Editing a minibinder against Devosia RlpA

A phenylalanine in a loop, flanked by proline and histidine, marks the binding site on the endolytic peptidoglycan transglycosylase RlpA from Devosia. A helical minibinder of 92 residues was edited against this site. Every structure and binding effect described here was computed rather than measured.

Target: MTKKAVLAAASVAALLLSSSAAYAQCGGASWYGPGFNGKVAASGEVFNQDAMTAAHRTLPFGTKVEVTDQNTGKTVEVTINDRGPFHGKRIIDLSKGAAAALGFQNRGVTSVCIAEK

Starting binder: DEALKAIEKILKRLIKANDDPDISDEEMVKIMFSALDQIFVIIAKNDLSPKTALFVFDVFKSLVKKRGLEGSPFYKALMNRERRYKEDLANQ

Structure prediction before any mutation:
Amino acid sequence: MTKKAVLAAASVAALLLSSSAAYAQCGGASWYGPGFNGKVAASGEVFNQDAMTAAHRTLPFGTKVEVTDQNTGKTVEVTINDRGPFHGKRIIDLSKGAAAALGFQNRGVTSVCIAEK
Amino acid sequence: DEALKAIEKILKRLIKANDDPDISDEEMVKIMFSALDQIFVIIAKNDLSPKTALFVFDVFKSLVKKRGLEGSPFYKALMNRERRYKEDLANQ
Repeated sequence: MTKKAVLAAASVAALLLSSSAAYAQCGGASWYGPGFNGKVAASGEVFNQDAMTAAHRTLPFGTKVEVTDQNTGKTVEVTINDRGPFHGKRIIDLSKGAAAALGFQNRGVTSVCIAEK
Repeated sequence: DEALKAIEKILKRLIKANDDPDISDEEMVKIMFSALDQIFVIIAKNDLSPKTALFVFDVFKSLVKKRGLEGSPFYKALMNRERRYKEDLANQ
């Protein structure tokens, strides 16, 4: 390998390492209404509106996800324990606690990017 | 279609397990949770039609009733997921 090829490989590896912590799926987010507290989630867990949890279509249950509000830059960490939203452009539904911590609870919806930790 | 074949394979295994007297009700509930999740991940990843999802709900309800698991946490979760699914579909 030439010195230029080695330097190019190192630069690509460094760039990949920098971006590996920020896998992003972006889209709409909302949160569960109060009528869902105590219901059984898709994971078999009882939904606790005050826990830092979320619903996602495909991420494995137990996955830790960093949710960033695109309008404010605020972030929270949630654990996936439910499935949904099932239709439309939303990509994640947060617990009440997570929506409050992210600062959009009163608005009801926001734009986010999510990344697995 | 590979996605529909994968769902069919999961459903066939599920039906066989549901009829097996050597599988406890507690184990069967765990199997049902796992199978339903695998199927809905396939549906989501392949953008399968609502007809497929609604059929799957009907199959699981039938299996729960056949085995007498209406009081289980699985049946509660199944009914909640179906309601949320239909609400989301209606708001599309």

The binder faced the target mainly with helices 2 and 4. All edits were to the binder, and each design was built on and compared with the reference, the best design up to that point.

1. Binding was evaluated for asparagine 80 to threonine, which was predicted to help. In helix 4, asparagine had rested against the target's Lys39. Threonine kept that contact and added the target's Phe36, probably because its methyl group suited the aromatic ring. This design became the reference.

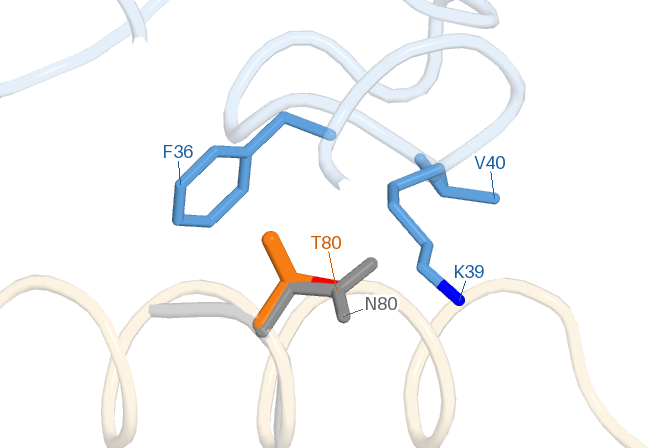
Asparagine 80 to threonine near target Phe36, Lys39 and Val40, with the old binder overlaid on the new pose (old side chain gray, new orange, target blue). Only one of the repeated predictions is pictured each time, with dashes for its possible hydrogen bonds; only those that persist from model to model count as bonds in the text.

2. With arginine 84 to lysine, tyrosine 85 to phenylalanine and aspartate 88 to leucine, predicted affinity fell sharply. No reliable pose emerged. The binder's Arg84 had formed salt bridges with the target's Asp82 and Asp93, while its Tyr85 had hydrogen-bonded to target His87 and its Asp88 had paired with target Arg90. Much of helix 4's polar chemistry changed at once, so no single edit could be blamed, and all were dropped.

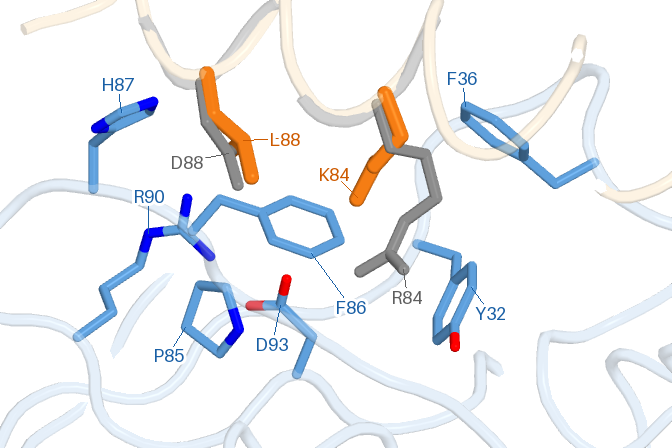
Arginine 84 to lysine and aspartate 88 to leucine, overlaid on the earlier pose near target Phe86, Arg90 and Asp93.

3. The modelled grip of the variant with valine 41 to histidine, alanine 44 to glutamate and alanine 77 to phenylalanine loosened greatly. The original small side chains had lain against the target's Thr58, Arg57 and Val40, respectively. Larger ones may have crowded these contacts, but the variant could not be placed with confidence. The reference stayed.

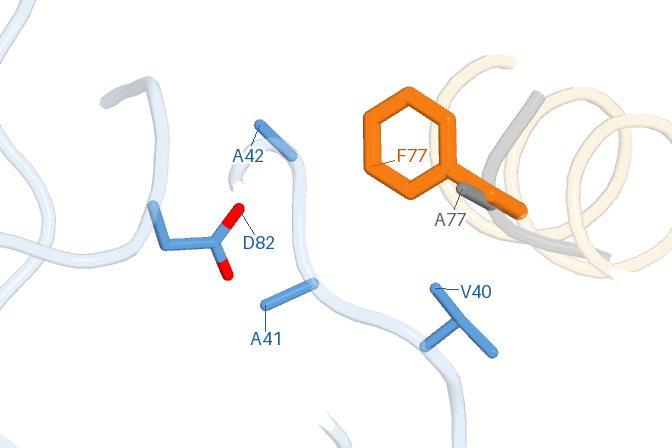
Alanine 77 to phenylalanine near target Val40, Ala41, Ala42 and Asp82.

4. When threonine 80 to leucine and aspartate 88 to tyrosine were introduced into the reference, predicted binding declined steeply. The pose became uncertain. Leucine brought more bulk beside the target's Phe36 and Lys39, and tyrosine removed the charge that had paired with its Arg90. Either could have contributed, and neither was kept.

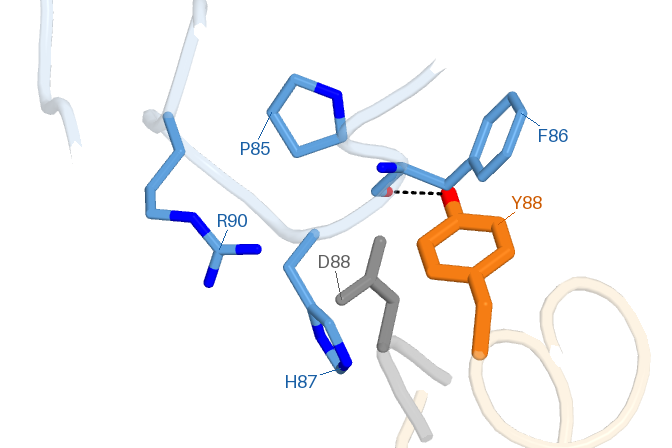
Aspartate 88 to tyrosine near target Phe86, His87 and Arg90.

5. Arginine 84 to valine was highly unfavorable for predicted binding. Arginine had lain against the target's Tyr32, Phe36 and Phe86, paired with its Asp82 and Asp93, and hydrogen-bonded to the backbone of its Arg83. Valine retained only the phenylalanine contacts, suggesting that a greasy side chain could not replace arginine's reach and charge. The edit was discarded.

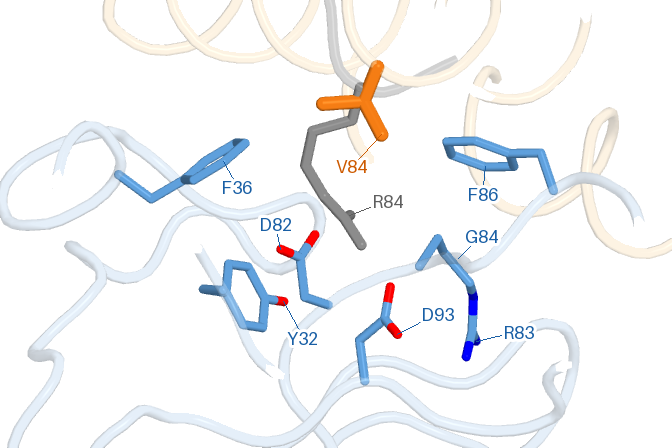
Arginine 84 to valine near target Tyr32, Phe36, Asp82, Phe86 and Asp93.

6. The arginine 84 to asparagine variant was predicted to bind far less strongly. It yielded no dependable pose. Asparagine could donate hydrogen bonds, but was presumably too short, and lacked the charge, to engage the target's aspartates as arginine had. Arginine stayed.

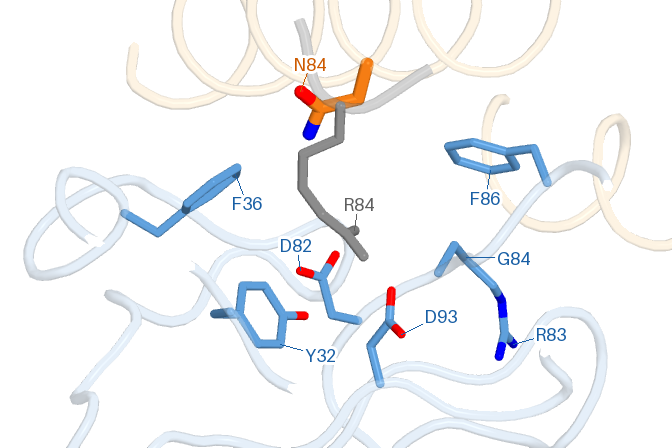
Arginine 84 to asparagine near target Asp82, Phe86 and Asp93.

7. Glutamine 38 to tyrosine and arginine 84 to lysine were evaluated together and hurt predicted binding badly. In helix 2, glutamine had touched the target's Val12, outside the main site, whereas tyrosine found no lasting partner. Lysine kept the aromatic contacts and the salt bridge to target Asp93, but lost target Asp82 and the backbone hydrogen bond. Its single amine probably could not match arginine's broad guanidinium group, though the other edit may have shared the blame. Both were dropped.

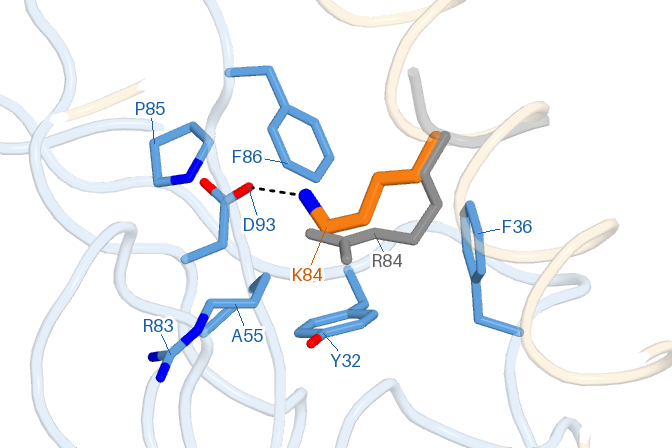
Arginine 84 to lysine near target Tyr32, Phe36, Phe86 and Asp93.

8. The binder was modified through aspartate 88 to tyrosine alone, and its computed affinity fell sharply. Tyrosine still met the target's Phe86 and His87, and hydrogen-bonded to the backbone of its His87 and Gly88. However, the salt bridge to target Arg90 and the hydrogen bond to the target's Phe86 backbone disappeared, as did the contact made by binder Leu89. Aspartate's bonds apparently outweighed its nearness to the like-charged target Asp93, and it was retained.

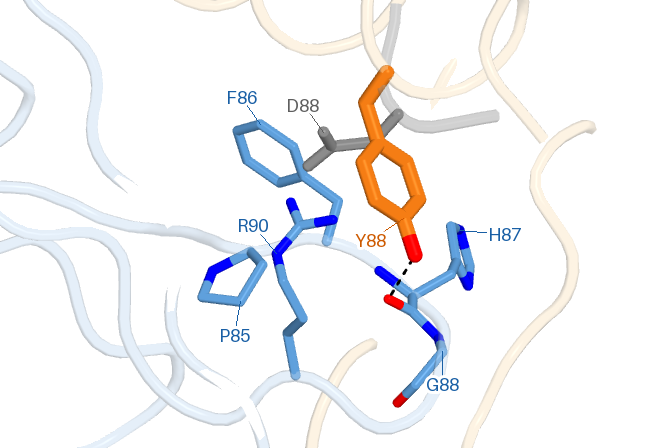
Aspartate 88 to tyrosine near target Phe86, His87, Gly88 and Arg90.

9. The predicted grip of the aspartate 88 to tryptophan variant loosened markedly. Its placement was unresolved. Like leucine and tyrosine before it, tryptophan was larger and offered the target's Arg90 no opposite charge, a plausible common cause. The reference was unchanged.

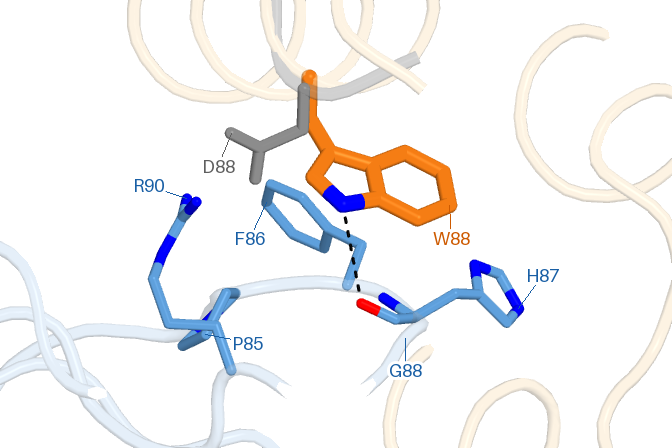
Aspartate 88 to tryptophan near target Phe86, His87 and Arg90.

10. When aspartate 1 to serine and methionine 79 to glutamine were introduced, predicted binding improved. Neither position, at the N-terminus and in helix 4, held a steady contact with the target before or after, so the contacts did not explain the gain. Both edits entered the reference.

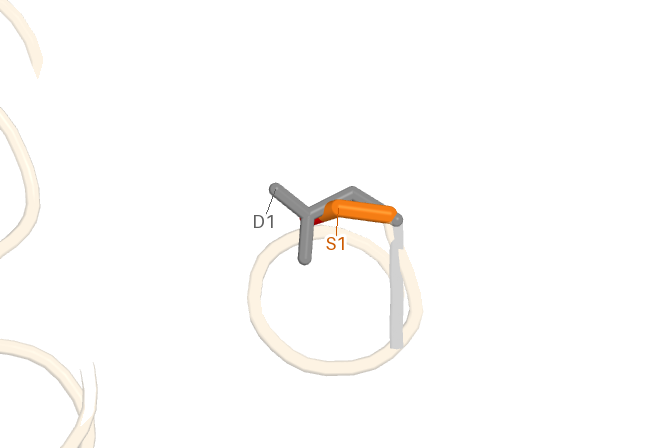
Aspartate 1 to serine, with no target residue close enough to draw.

11. Phenylalanine 33 to glutamate with leucine 89 to isoleucine was predicted to be unfavorable for binding. In helix 2, phenylalanine had covered the target's Ala42 and Gly44, which glutamate no longer engaged. Isoleucine kept leucine's contact with target His87. Other contacts shifted, with helix 2 losing its packing against target Thr58 and Phe61. A charge probably suited the alanine and glycine patch poorly, although the edits were not separated. Neither was kept.

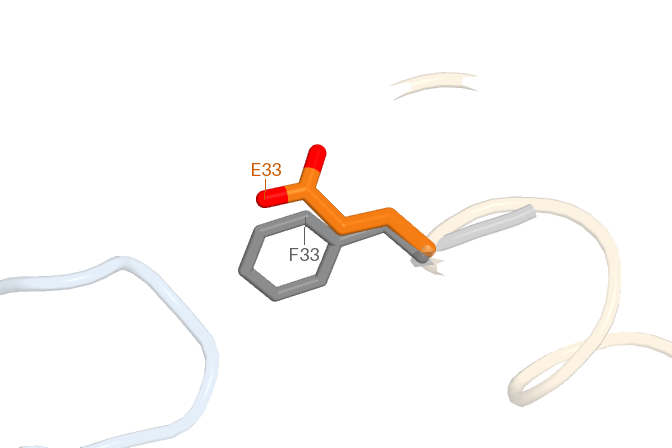
Phenylalanine 33 to glutamate, with the old binder overlaid on the new pose and no target residue close enough to draw.

12. The phenylalanine 33 to methionine variant probably bound less strongly, according to the prediction. Methionine only grazed the target's Ala42, Ser43 and Gly44, and the binder's Phe40 lost contact with target Phe86. A flat ring seemed to cover these small residues better than a flexible chain, so phenylalanine stayed.

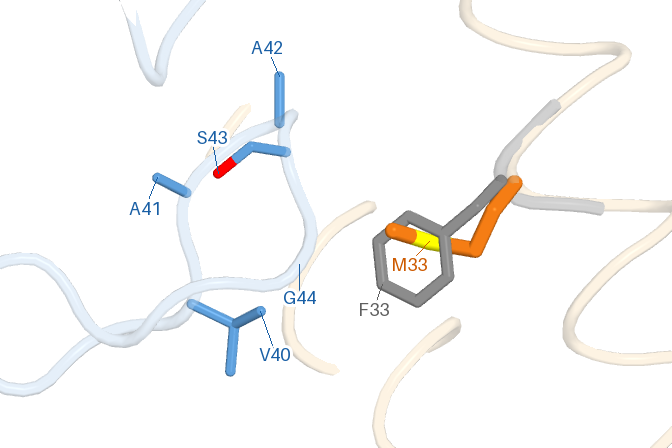
Phenylalanine 33 to methionine near target Ala42, Ser43 and Gly44.

13. Binding was evaluated for phenylalanine 33 to tyrosine, aspartate 37 to serine and glutamate 87 to aspartate, which together were predicted to hurt it severely. No trustworthy pose was found. Tyrosine added a hydroxyl to the ring, and serine removed an acid that had touched target Phe61 and paired with target Arg83. The glutamate had merely brushed target Phe36. The lost salt bridge was a plausible but unproven cause, and the set was dropped.

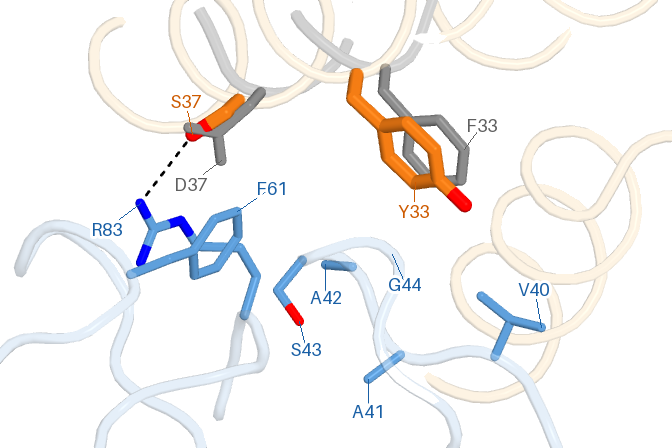
Phenylalanine 33 to tyrosine and aspartate 37 to serine near target Ala42, Gly44, Phe61 and Arg83.

14. Through valine 41 to isoleucine, the binder's predicted affinity rose. Both side chains rested on the target's Thr58 from helix 2. Isoleucine kept valine's branched, nonpolar character, and its extra carbon may have filled the space better. The gain came even though binder Tyr85 lost its hydrogen bond to target His87. This design became the reference.

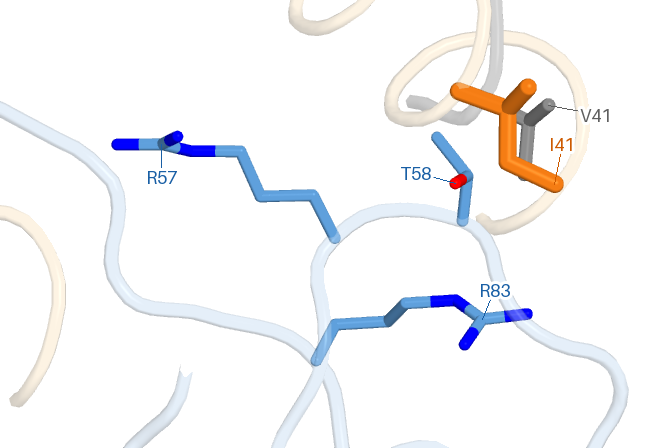
Valine 41 to isoleucine near target Arg57, Thr58 and Arg83.

15. The modelled grip of the glutamate 87 to isoleucine variant neither tightened nor loosened appreciably. From helix 4, isoleucine settled against the target's Phe36, which glutamate had only skimmed. The added nonpolar contact apparently counted for little, and the edit was not adopted.

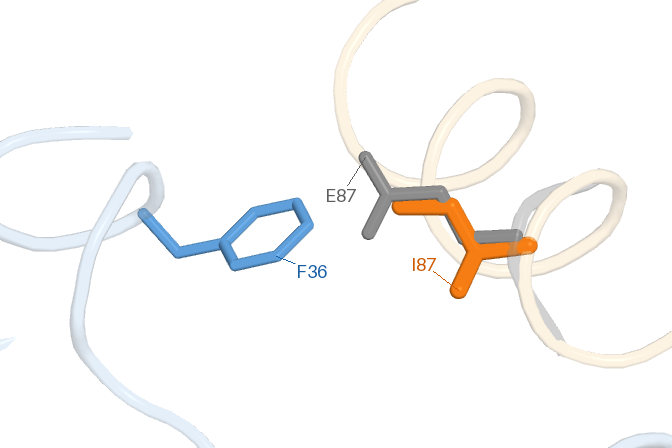
Glutamate 87 to isoleucine beside target Phe36.

16. When arginine 13 to glutamine was introduced, predicted binding held about steady. This helix 1 position had no persistent target contact in either form. The binder's Ile23 picked up a contact with target Ala5, outside the main site, without evident benefit. The reference stayed.

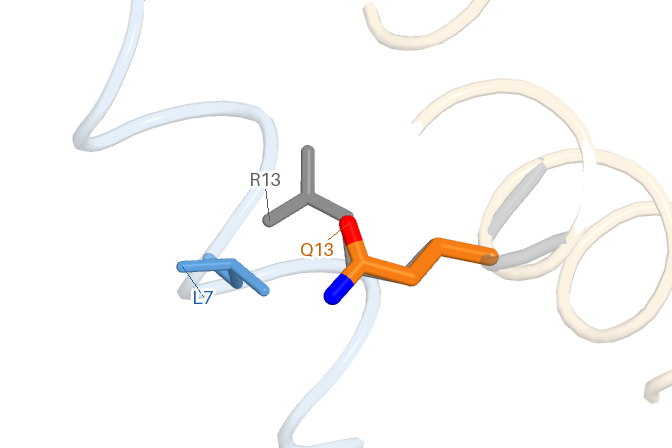
Arginine 13 to glutamine with target Leu7, the old binder overlaid on the new pose.

17. Lysine 45 to arginine, arginine 81 to leucine and leucine 89 to glutamate were together favorable for predicted binding. The new arginine touched the target's Thr58 more lightly than lysine had, and glutamate kept the contact with target His87. Leucine 81 stayed on target Phe86 but no longer met target Arg83. Replacing a positive charge near that arginine with a nonpolar side chain may have helped, though no variant isolated this edit. All three were carried forward.

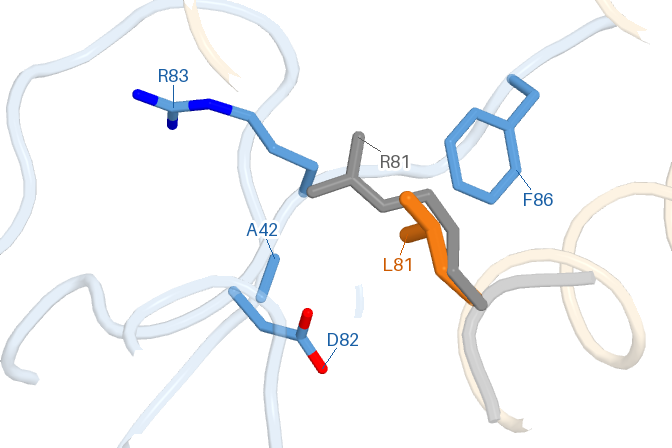
Arginine 81 to leucine near target Ala42, Asp82, Arg83 and Phe86.

18. The variant with arginine 45 to leucine and proline 73 to alanine was expected to bind about as strongly as the reference. Leucine sat more fully against the target's Thr58, while alanine, like proline, just reached its Val40. The binder's Phe40 lost target Phe86. These changes may have been minor or may have cancelled, and neither edit was kept.

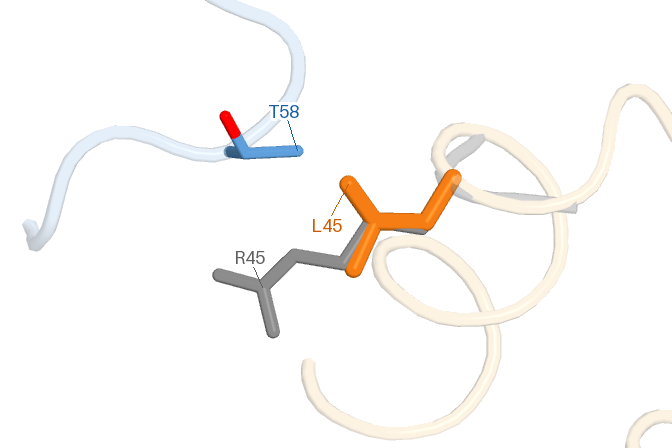
Arginine 45 to leucine beside target Thr58.

19. Binding was evaluated for arginine 83 to isoleucine, which neither clearly helped nor hurt in the prediction. In helix 4, isoleucine preserved the contact with the target's Phe36 but gave up a hydrogen bond to the backbone of its Gly35. That bond seemed dispensable, but the edit offered no gain and was left out.

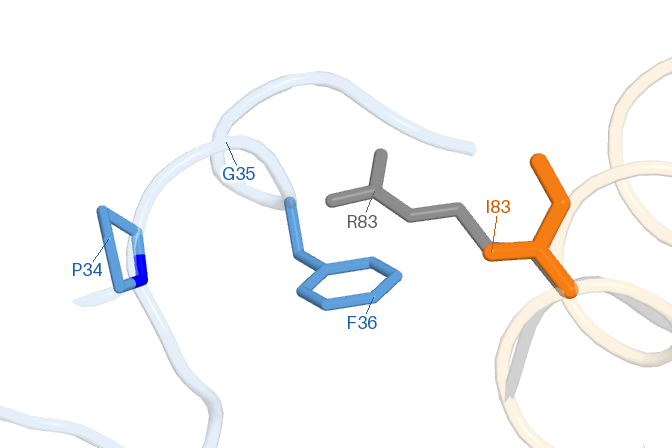
Arginine 83 to isoleucine near target Pro34, Gly35 and Phe36.

Design 17 was the best overall, combining its own edits with those of designs 1, 10 and 14. It was predicted to bind far better than the starting binder, with a confidently modelled interface.

Final binder: SEALKAIEKILKRLIKANDDPDISDEEMVKIMFSALDQIFIIIARNDLSPKTALFVFDVFKSLVKKRGLEGSPFYKALQTLERRYKEDEANQ

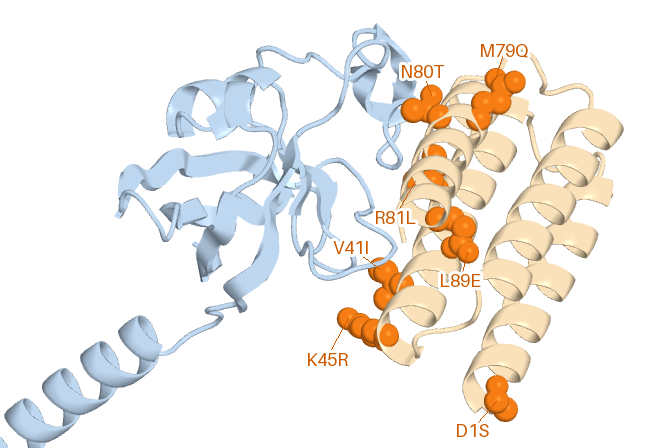
The final complex, with the target pale blue, the binder pale orange and side chains that differ from the start as orange spheres.

The predictions favored a binder anchored by two charges on helix 4. Position 84 called for arginine, which lay among the target's Tyr32, Phe36 and Phe86 while reaching its Asp82 and Asp93. Position 88 called for aspartate, which engaged the target's Arg90 and the backbone of its Phe86.

Around these anchors, the predictions favored phenylalanine at 33 over target Ala42 and Gly44, isoleucine at 41 against target Thr58, and threonine at 80 beside target Phe36. Leucine at 81 against target Phe86, aspartate at 37 opposite target Arg83 and alanines at 44 and 77 also belonged to the best design, though their separate contributions were untested. Binder positions 45, 83 and 87 appeared more tolerant.

The edits to avoid, by these predictions, were shorter or neutral side chains at 84, bulky uncharged ones at 88 and loss of the ring at 33. Even lysine at 84 appeared only in designs predicted to bind far more weakly.